# A nanobody interface with a DUF7448 domain-containing protein

The target was a DUF7448 domain-containing protein, and the sequence used may represent a single domain of it. The binding site lay mainly on β-strands, with adjoining loops and a short helical segment, and mixed charged, polar and hydrophobic side chains.

Target sequence: MEINKQDFEKVKDLLLYKKVIEWKEDYIILEDGTKVEVYCSDHDCCAWADGTFKNVELDAAITNVEYKVVKDNEWNEGRDTRESEAVLTLLHNQNVIAQNMVEADGGNGGYYYSVASLRIGNFELPILNA

Starting nanobody (VHH) sequence: QVQLVESGGGLVQSGDSLRLSCTASGRTDFIKYMGWYRQAPGKRRELVADIAYRGFAYYADSVKGRFTISRDNTKDTVYLQMNSLKPEDTAVYYCNATLWFEKESYWGKGTQVTVSS

Structure prediction before any mutation:
């Protein structure tokens, strides 16, 4: 799912120039206490979505944010479903300081739906669907 | 870069239970899915069950309610509990791991499961 320019600028406004001070696989905490997470905000039946933080460096300020969709509702023959995959990347200059591996699937037979949403404090934005 | 070692296969009778395990080594911190495929003689290899890093499981229709997959991320190990085994479950069972950012998956060497009547 493509993020429009206005929504992405809001994401940047909420994240830029803040340090990551704590992390778990399902969230990070910024120096101002803001929680950042990616989670399943909506689904039907057996469909699921998730986001997992990896490669987190503490005490570096976020200077850029990137979002890349890697799979967009691609059919998986073995799992008999549609799959979407994306990566949210937080950078300090040219260095990756956090990544969130975002996933969504279409459930049994690909007949259902799921939505992964980015939540930054009180701001929430759908970022991937299947 | 990832090596998979299976254990737990064998010969059992119809109705018995069997538990497979598979441990990953190498570059395991990017494993997205771990799971089990099986291949009976003359048939295609088919996905039996797999489990995502955060615990979401998929099961083939033929094993739902009888097989349970689970995963211990601290040991990089996946388990397949196979209950109420039937002769049609007879196959070589292969451990499989899929990583984020990689197109190809990794395979174990397989373990034979044989279910006699």
């Amino acid at each position: 799912m493509e993020i429009n320019k206005q929504d992405f600028e809001k994401v940047k406004d909420l994240l830029l120039y803040k340090k990551v001070i704590e992390w778990k696989e399902d969230y990070i905490i910024l120096e101002d206490g803001t929680k950042v997470e990616v989670y399943c905000s909506d689904h039907d039946c057996c469909a699921w979505a998730d986001g997992t933080f990896k490669n987190v460096e503490l005490d570096a300020a976020i200077t850029n944010v990137e979002y890349k969709v890697v799979k967009d509702n691609e059919w998986n023959e073995g799992r008999d479903t549609r799959e979407s995959e994306a990566v949210l990347t937080l950078l300090h200059n040219q260095n990756v300081i956090a990544q969130n591996m975002v996933e969504a699937d279409g459930g049994n037979g690909g007949y259902y739906y799921s939505v992964a949403s980015l939540r930054i404090g009180n701001f929430e934005l759908p970022i991937l669907n299947a | 870069q990832v090596q998979l070692v299976e254990s737990g296969g064998g010969l059992v009778q119809s109705g018995d239970s069997l538990r497979l395990s598979c441990t990953a080594s190498g570059r395991t911190d990017f494993i997205k899915y771990m799971g089990w495929y099986r291949q009976a003689p003359g048939k295609r290899r088919e996905l039996v069950a797999d489990i995502a890093y955060r615990g979401f499981a998929y099961y083939a229709d033929s094993v739902k309610g009888r097989f349970t997959i689970s995963r211990d991320n601290t040991k990089d190990t996946v388990y397949l509990q196979m209950n109420s085994l039937k002769p049609e479950d007879t196959a070589v069972y292969y451990c499989n791991a899929t990583l984020w950012f990689e197109k190809e998956s990794y395979w174990g060497k397989g373990t034979q499961v044989t279910v006699s009547s």

All structures were predicted, and the binding outcomes were computed from their interfaces rather than measured. Residues were numbered sequentially along each chain, not by an antibody convention. Each mutant was built on, and compared with, the best design so far, termed the baseline.

## CDR2 beside target Trp48 and Asp50

What F56H did, in essence, was greatly boost predicted binding. Binder Phe56 had rested against target Trp48 and Asp50, whereas histidine kept the tryptophan contact and hydrogen-bonded to the aspartate. Nearby, binder Arg54 gained packing and a hydrogen bond with target Thr52. A polar ring probably suited this boundary between an aromatic and an acidic side chain better than a nonpolar one. The mutant became the baseline.

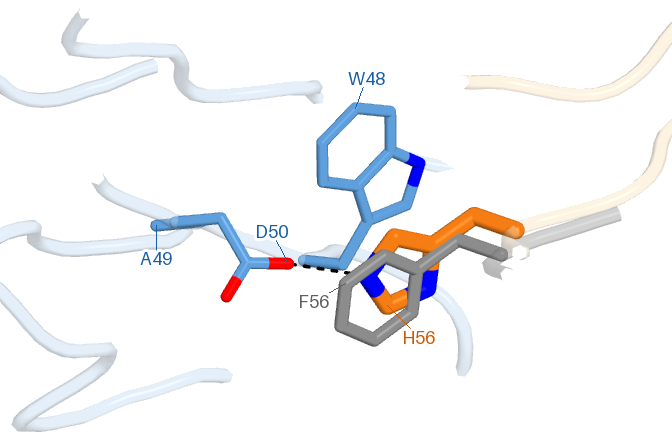
F56H is shown with target Trp48, Ala49 and Asp50, with the old side chain in gray, the new one in orange and target residues in blue. Dashes in these pictures mark polar contacts in a single prediction; the description keeps to bonds found in a majority of the models.

## CDR1 and CDR2 around target Arg79 and Trp48

With Y33R on the binder, predicted affinity roughly matched the baseline. Tyr33 in CDR1 had touched target Trp48 and Arg79, but arginine retained only Arg79, bringing like charges together. Binder Leu47 and Asp50 stopped packing against Arg79, and binder Arg54 lost its salt bridge to target Asp50. The contacts did not explain why these losses were tolerated. The baseline was kept.

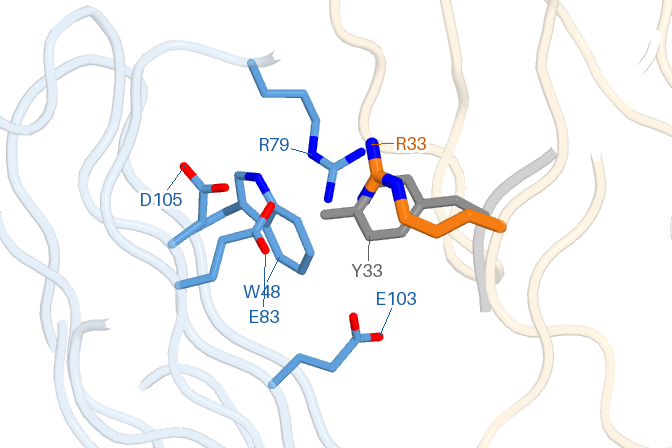
Y33R is shown with target Trp48, Arg79, Glu83 and Glu103.

The mutant D29V+F30D+Y58R was predicted to be affinity-lowering. In CDR1, Val29 lost the backbone hydrogen bond to target Lys54, and Asp30 gave up the phenylalanine's contact with target Met101. In CDR2, Arg58 hydrogen-bonded to the backbone of target Arg79 but sat near its positive charge. Binder Trp100 also lost contact with target Lys54. Weaker CDR1 anchoring was a plausible cause, although the mutations were not separated, and the set was dropped.

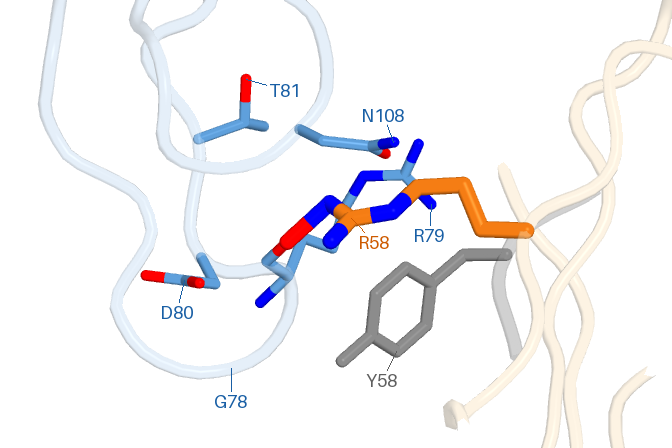
Y58R is shown with target Gly78, Arg79, Asp80 and Asn108.

When K32P+Y33R+Y58N was examined, modelled binding was sharply diminished. Proline removed the salt bridge from binder Lys32 to target Glu85, and Asn58 only grazed target Arg79, where tyrosine had packed. The backbone hydrogen bond from binder Asp29 to target Lys54 also disappeared. New salt bridges from Arg33 to target Glu83, Glu85 and Glu103 did not compensate. Proline may have constrained CDR1 unfavorably, but its effect was not isolated. The mutant was discarded.

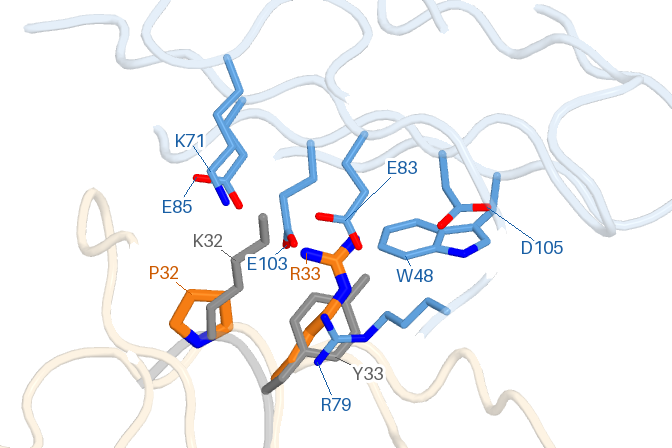
Y33R and K32P are shown with target Lys71, Arg79, Glu83, Glu85 and Glu103.

The effect of H56V was to reduce predicted binding greatly. Valine still touched target Trp48 but could not hydrogen-bond to target Asp50, and binder Arg54 no longer packed against target Thr52. Both phenylalanine and valine had thus fared far worse than histidine, suggesting that this CDR2 position needed a polar partner for the aspartate as well as packing. His56 was retained.

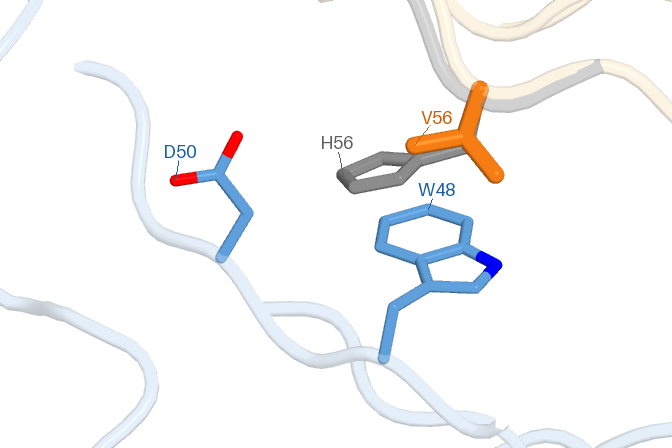
H56V is shown with target Trp48 and Asp50.

## CDR3 at target Val87 and Met101

With F101L on the binder, computed affinity increased relative to the baseline. Like phenylalanine, leucine lay against target Val87 and Met101 and made a backbone hydrogen bond to target Glu85. The gains appeared next door, where binder Trp100 added contact with target Thr52 and a hydrogen bond to target Glu103. The smaller side chain may have let the tryptophan settle more favorably, outweighing binder Arg54's lost salt bridge to target Asp50 and packing against Thr52. F101L was carried forward.

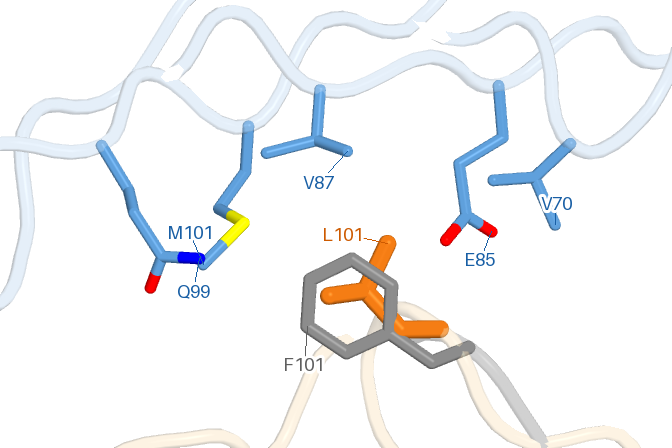
F101L is shown with target Val70, Glu85, Val87 and Met101.

## CDR1 and CDR2 across the strands and helical segment

The mutant F30Y+Y33R+Y58K was classed by the prediction as affinity-enhancing. Tyr30 preserved the ring's contacts with target Asn55 and Met101 and added hydrogen bonds to target Asn55 and Gln99. Arg33 remained beside target Arg79 but formed a salt bridge with target Glu83, which may have offset the repulsion. Lys58 exchanged the tyrosine's hydrogen bond to the target Gly78 backbone for bonds to the Arg79 backbone and Asn108.

Y33R alone had made little difference on an earlier baseline, and the gain could be assigned only to the combination. All three mutations entered the baseline.

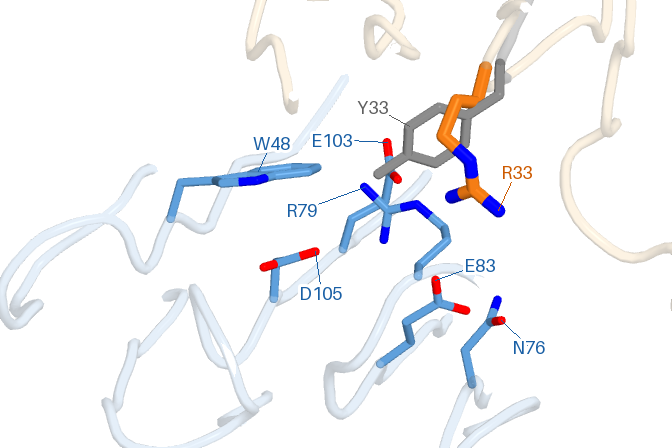
Y33R is shown with target Asn76, Arg79, Glu83 and Glu103.

Next, R33K+D50S+Y53G was examined, and predicted binding was greatly diminished by it. Lys33 paired with target Glu85 and Glu103 instead of Glu83. Replacing binder Asp50 with serine reduced its salt bridge with target Arg79 to a hydrogen bond. Glycine removed the Tyr53 side chain, which had lain against target Glu25 and Thr52 and hydrogen-bonded to target Glu25 and Lys54. Either CDR2 loss could have been costly, and the mutant was not kept.

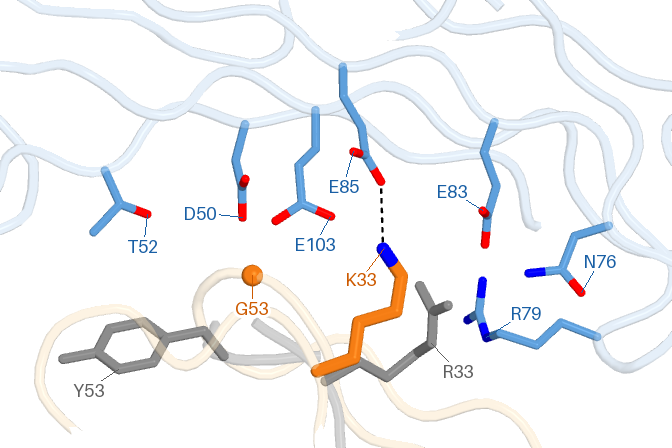
R33K and Y53G are shown with target Asp50, Thr52, Arg79, Glu83, Glu85 and Glu103.

What D29P+K32L+Y53I did was severely weaken modelled binding. Pro29 lost the backbone hydrogen bond to target Lys54, and Leu32 kept contact with target Glu103 but lacked the salt bridge to Glu85. Ile53 touched target Met101 in place of the tyrosine's partners, Glu25, Thr52 and Lys54. Binder Tyr30, Arg54 and Trp100 also lost hydrogen bonds. Nonpolar replacements probably suited this charged surface poorly, though their individual shares were unknown. The baseline stood.

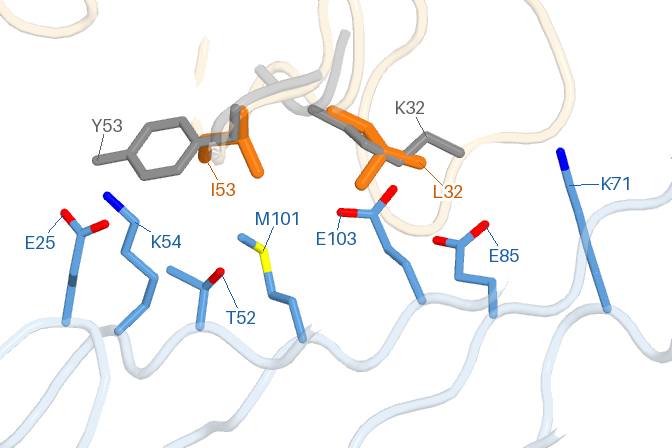
Y53I and K32L are shown with target Glu25, Thr52, Lys54, Glu85, Met101 and Glu103.

With Y30D on the binder, expected affinity stayed about level with the baseline. Aspartate made no persistent target contact, giving up the tyrosine's interactions with Asn55, Gln99 and Met101. Binder Trp100 lost its hydrogen bond to target Glu103, while binder Leu101 gained contact with target Val70. The Tyr30 contacts therefore seemed less important than they looked in the structure. The baseline, with Tyr30, was kept.

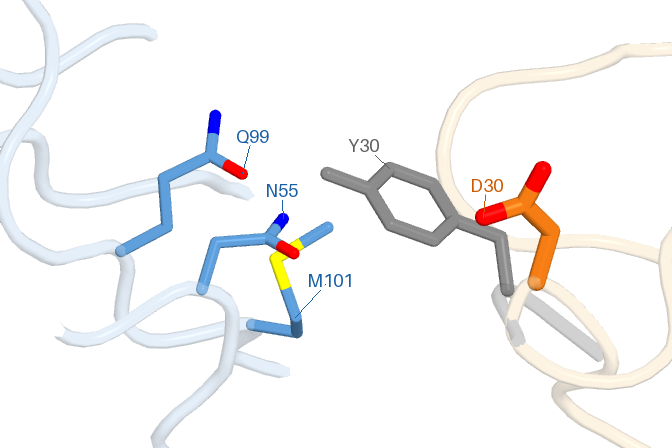
Y30D is shown with target Asn55, Gln99 and Met101.

## CDR3 between target Thr52 and Glu103

The mutation W100L was predicted to be strongly affinity-lowering. Tryptophan had spanned target Thr52, Lys54, Met101 and Glu103 and hydrogen-bonded to the last of these, whereas leucine reached only Glu85 and Met101. CDR1 changed too: Tyr30 traded target Asn55 for Thr52 and Glu103, and Asp29 lost its backbone bond to target Lys54. The broad indole ring probably both covered the strands and supported the neighboring loop. Leucine was not adopted.

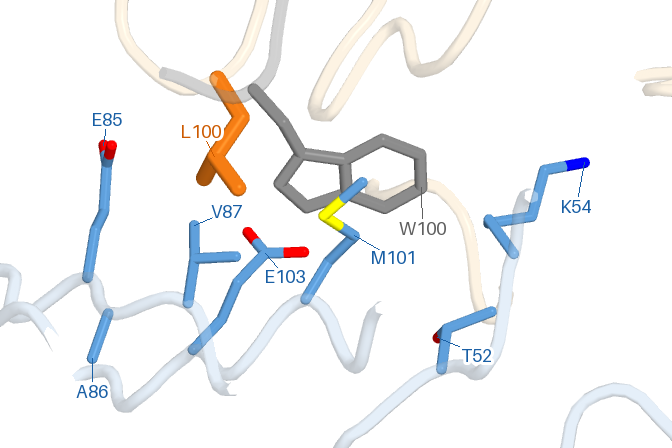
W100L is shown with target Thr52, Lys54, Glu85, Met101 and Glu103.

## CDR2 along target Trp48, Arg79 and Thr52

When A52D was examined, computed binding was diminished. Aspartate touched target Trp48 as alanine had, but placed a negative charge near target Glu103. Repulsion, perhaps with the cost of shielding a carboxylate from water, apparently outweighed a restored salt bridge between binder Arg54 and target Asp50. Ala52 was retained.

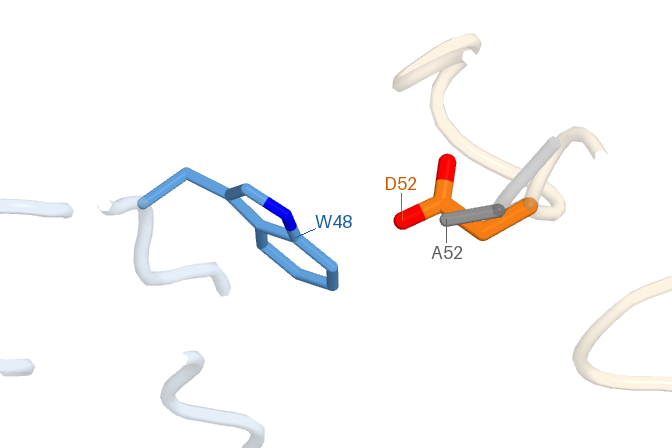
A52D is shown with target Trp48.

K58Q essentially left predicted binding as it was. Lysine had packed against target Arg79 and hydrogen-bonded to its backbone and to target Asn108, while glutamine only brushed Arg79. Those interactions may have offered little net benefit, as is common when water can supply similar hydrogen bonds. The baseline did not change.

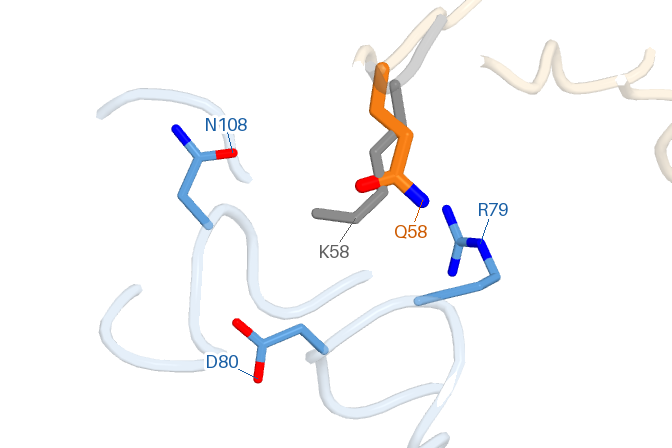
K58Q is shown with target Arg79, Asp80 and Asn108.

With A52V on the binder, modelled affinity was comparable to the baseline. Valine kept the contact with target Trp48, and no other contacts changed. Because a modest increase in size was tolerated, the penalty for aspartate here more likely came from charge than from bulk. Alanine stayed in place.

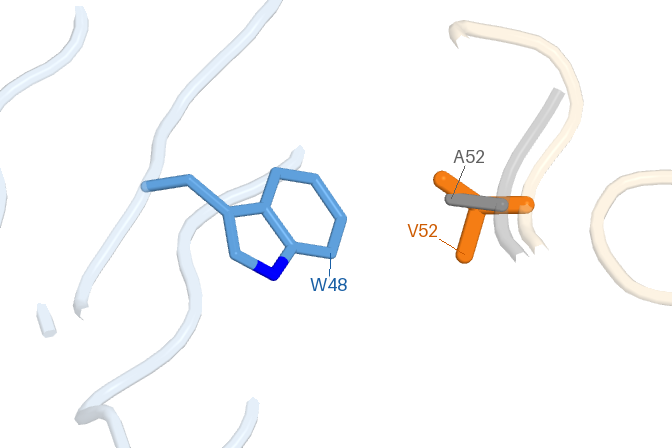
A52V is shown with target Trp48.

The mutation R54K was classed by the prediction as affinity-preserving. Lysine maintained the contact with target Asp50 and the hydrogen bond to the target Gly51 backbone. It packed against target Thr52 instead of hydrogen-bonding to it and gained a salt bridge to target Asp26, while binder Lys58 lost its bond to target Asn108. These exchanges appeared to balance, and Arg54 was retained.

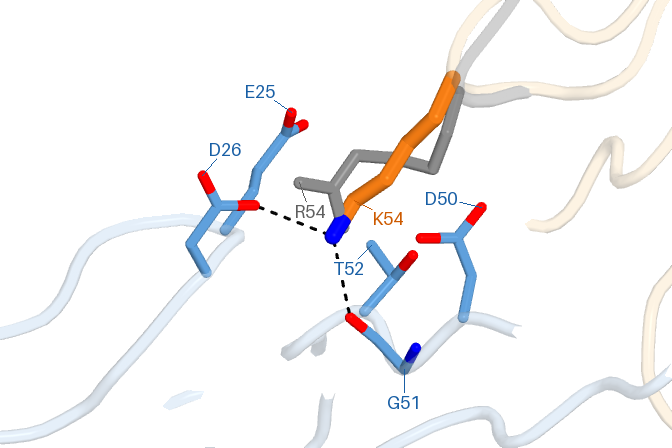
R54K is shown with target Asp26, Asp50, Gly51 and Thr52.

## CDR3 over target Met101 and Glu103

Here W100H was examined, and predicted binding was diminished by it. Histidine touched target Glu85, Met101 and Glu103 and hydrogen-bonded to the target Ala86 backbone, but lost the tryptophan's reach to Thr52 and Lys54 and its bond to Glu103. As with leucine, binder Tyr30 left target Asn55, and binder Asp29 lost its backbone bond. The milder penalty suggested that a small polar ring replaced the indole better than an aliphatic side chain, though still incompletely. Trp100 was kept.

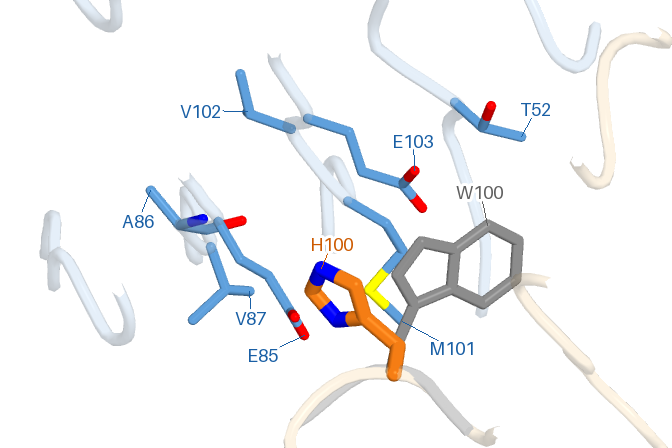
W100H is shown with target Thr52, Glu85, Ala86, Met101 and Glu103.

## The interface as a whole

The best design carried F30Y+Y33R+F56H+Y58K+F101L. It was predicted to bind far better than the starting nanobody, and its interface was modelled with confidence.

Final sequence: QVQLVESGGGLVQSGDSLRLSCTASGRTDYIKRMGWYRQAPGKRRELVADIAYRGHAKYADSVKGRFTISRDNTKDTVYLQMNSLKPEDTAVYYCNATLWLEKESYWGKGTQVTVSS

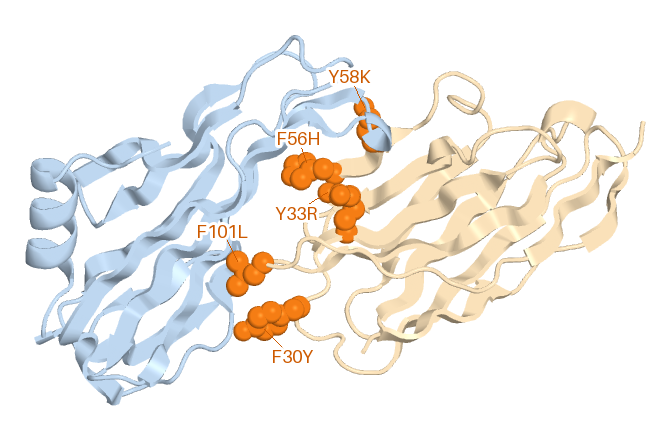
The whole final complex is shown with the target in pale blue, the binder in pale orange and side chains that differ from the start as orange spheres.

The predictions most clearly favored histidine at binder position 56, where it met both target Trp48 and Asp50, and tryptophan at position 100, where it spanned the strands from target Thr52 to Glu103. Leucine was preferred to phenylalanine at position 101, against target Val87 and Met101. Binder Tyr30, Arg33 and Lys58 were favored together, although positions 30 and 58 each tolerated a replacement that shed contacts. Position 52 accepted a small nonpolar side chain, and position 54 either arginine or lysine.

On the weaker evidence of combined mutations, the predictions also favored keeping binder Asp29 by target Lys54, Lys32 by target Glu85, Asp50 by target Arg79, and Tyr53 by target Glu25 and Thr52. They disfavored nonpolar residues at binder position 56, smaller side chains at position 100, a negative charge at position 52, and removing several polar anchors from CDR1 and CDR2 at once.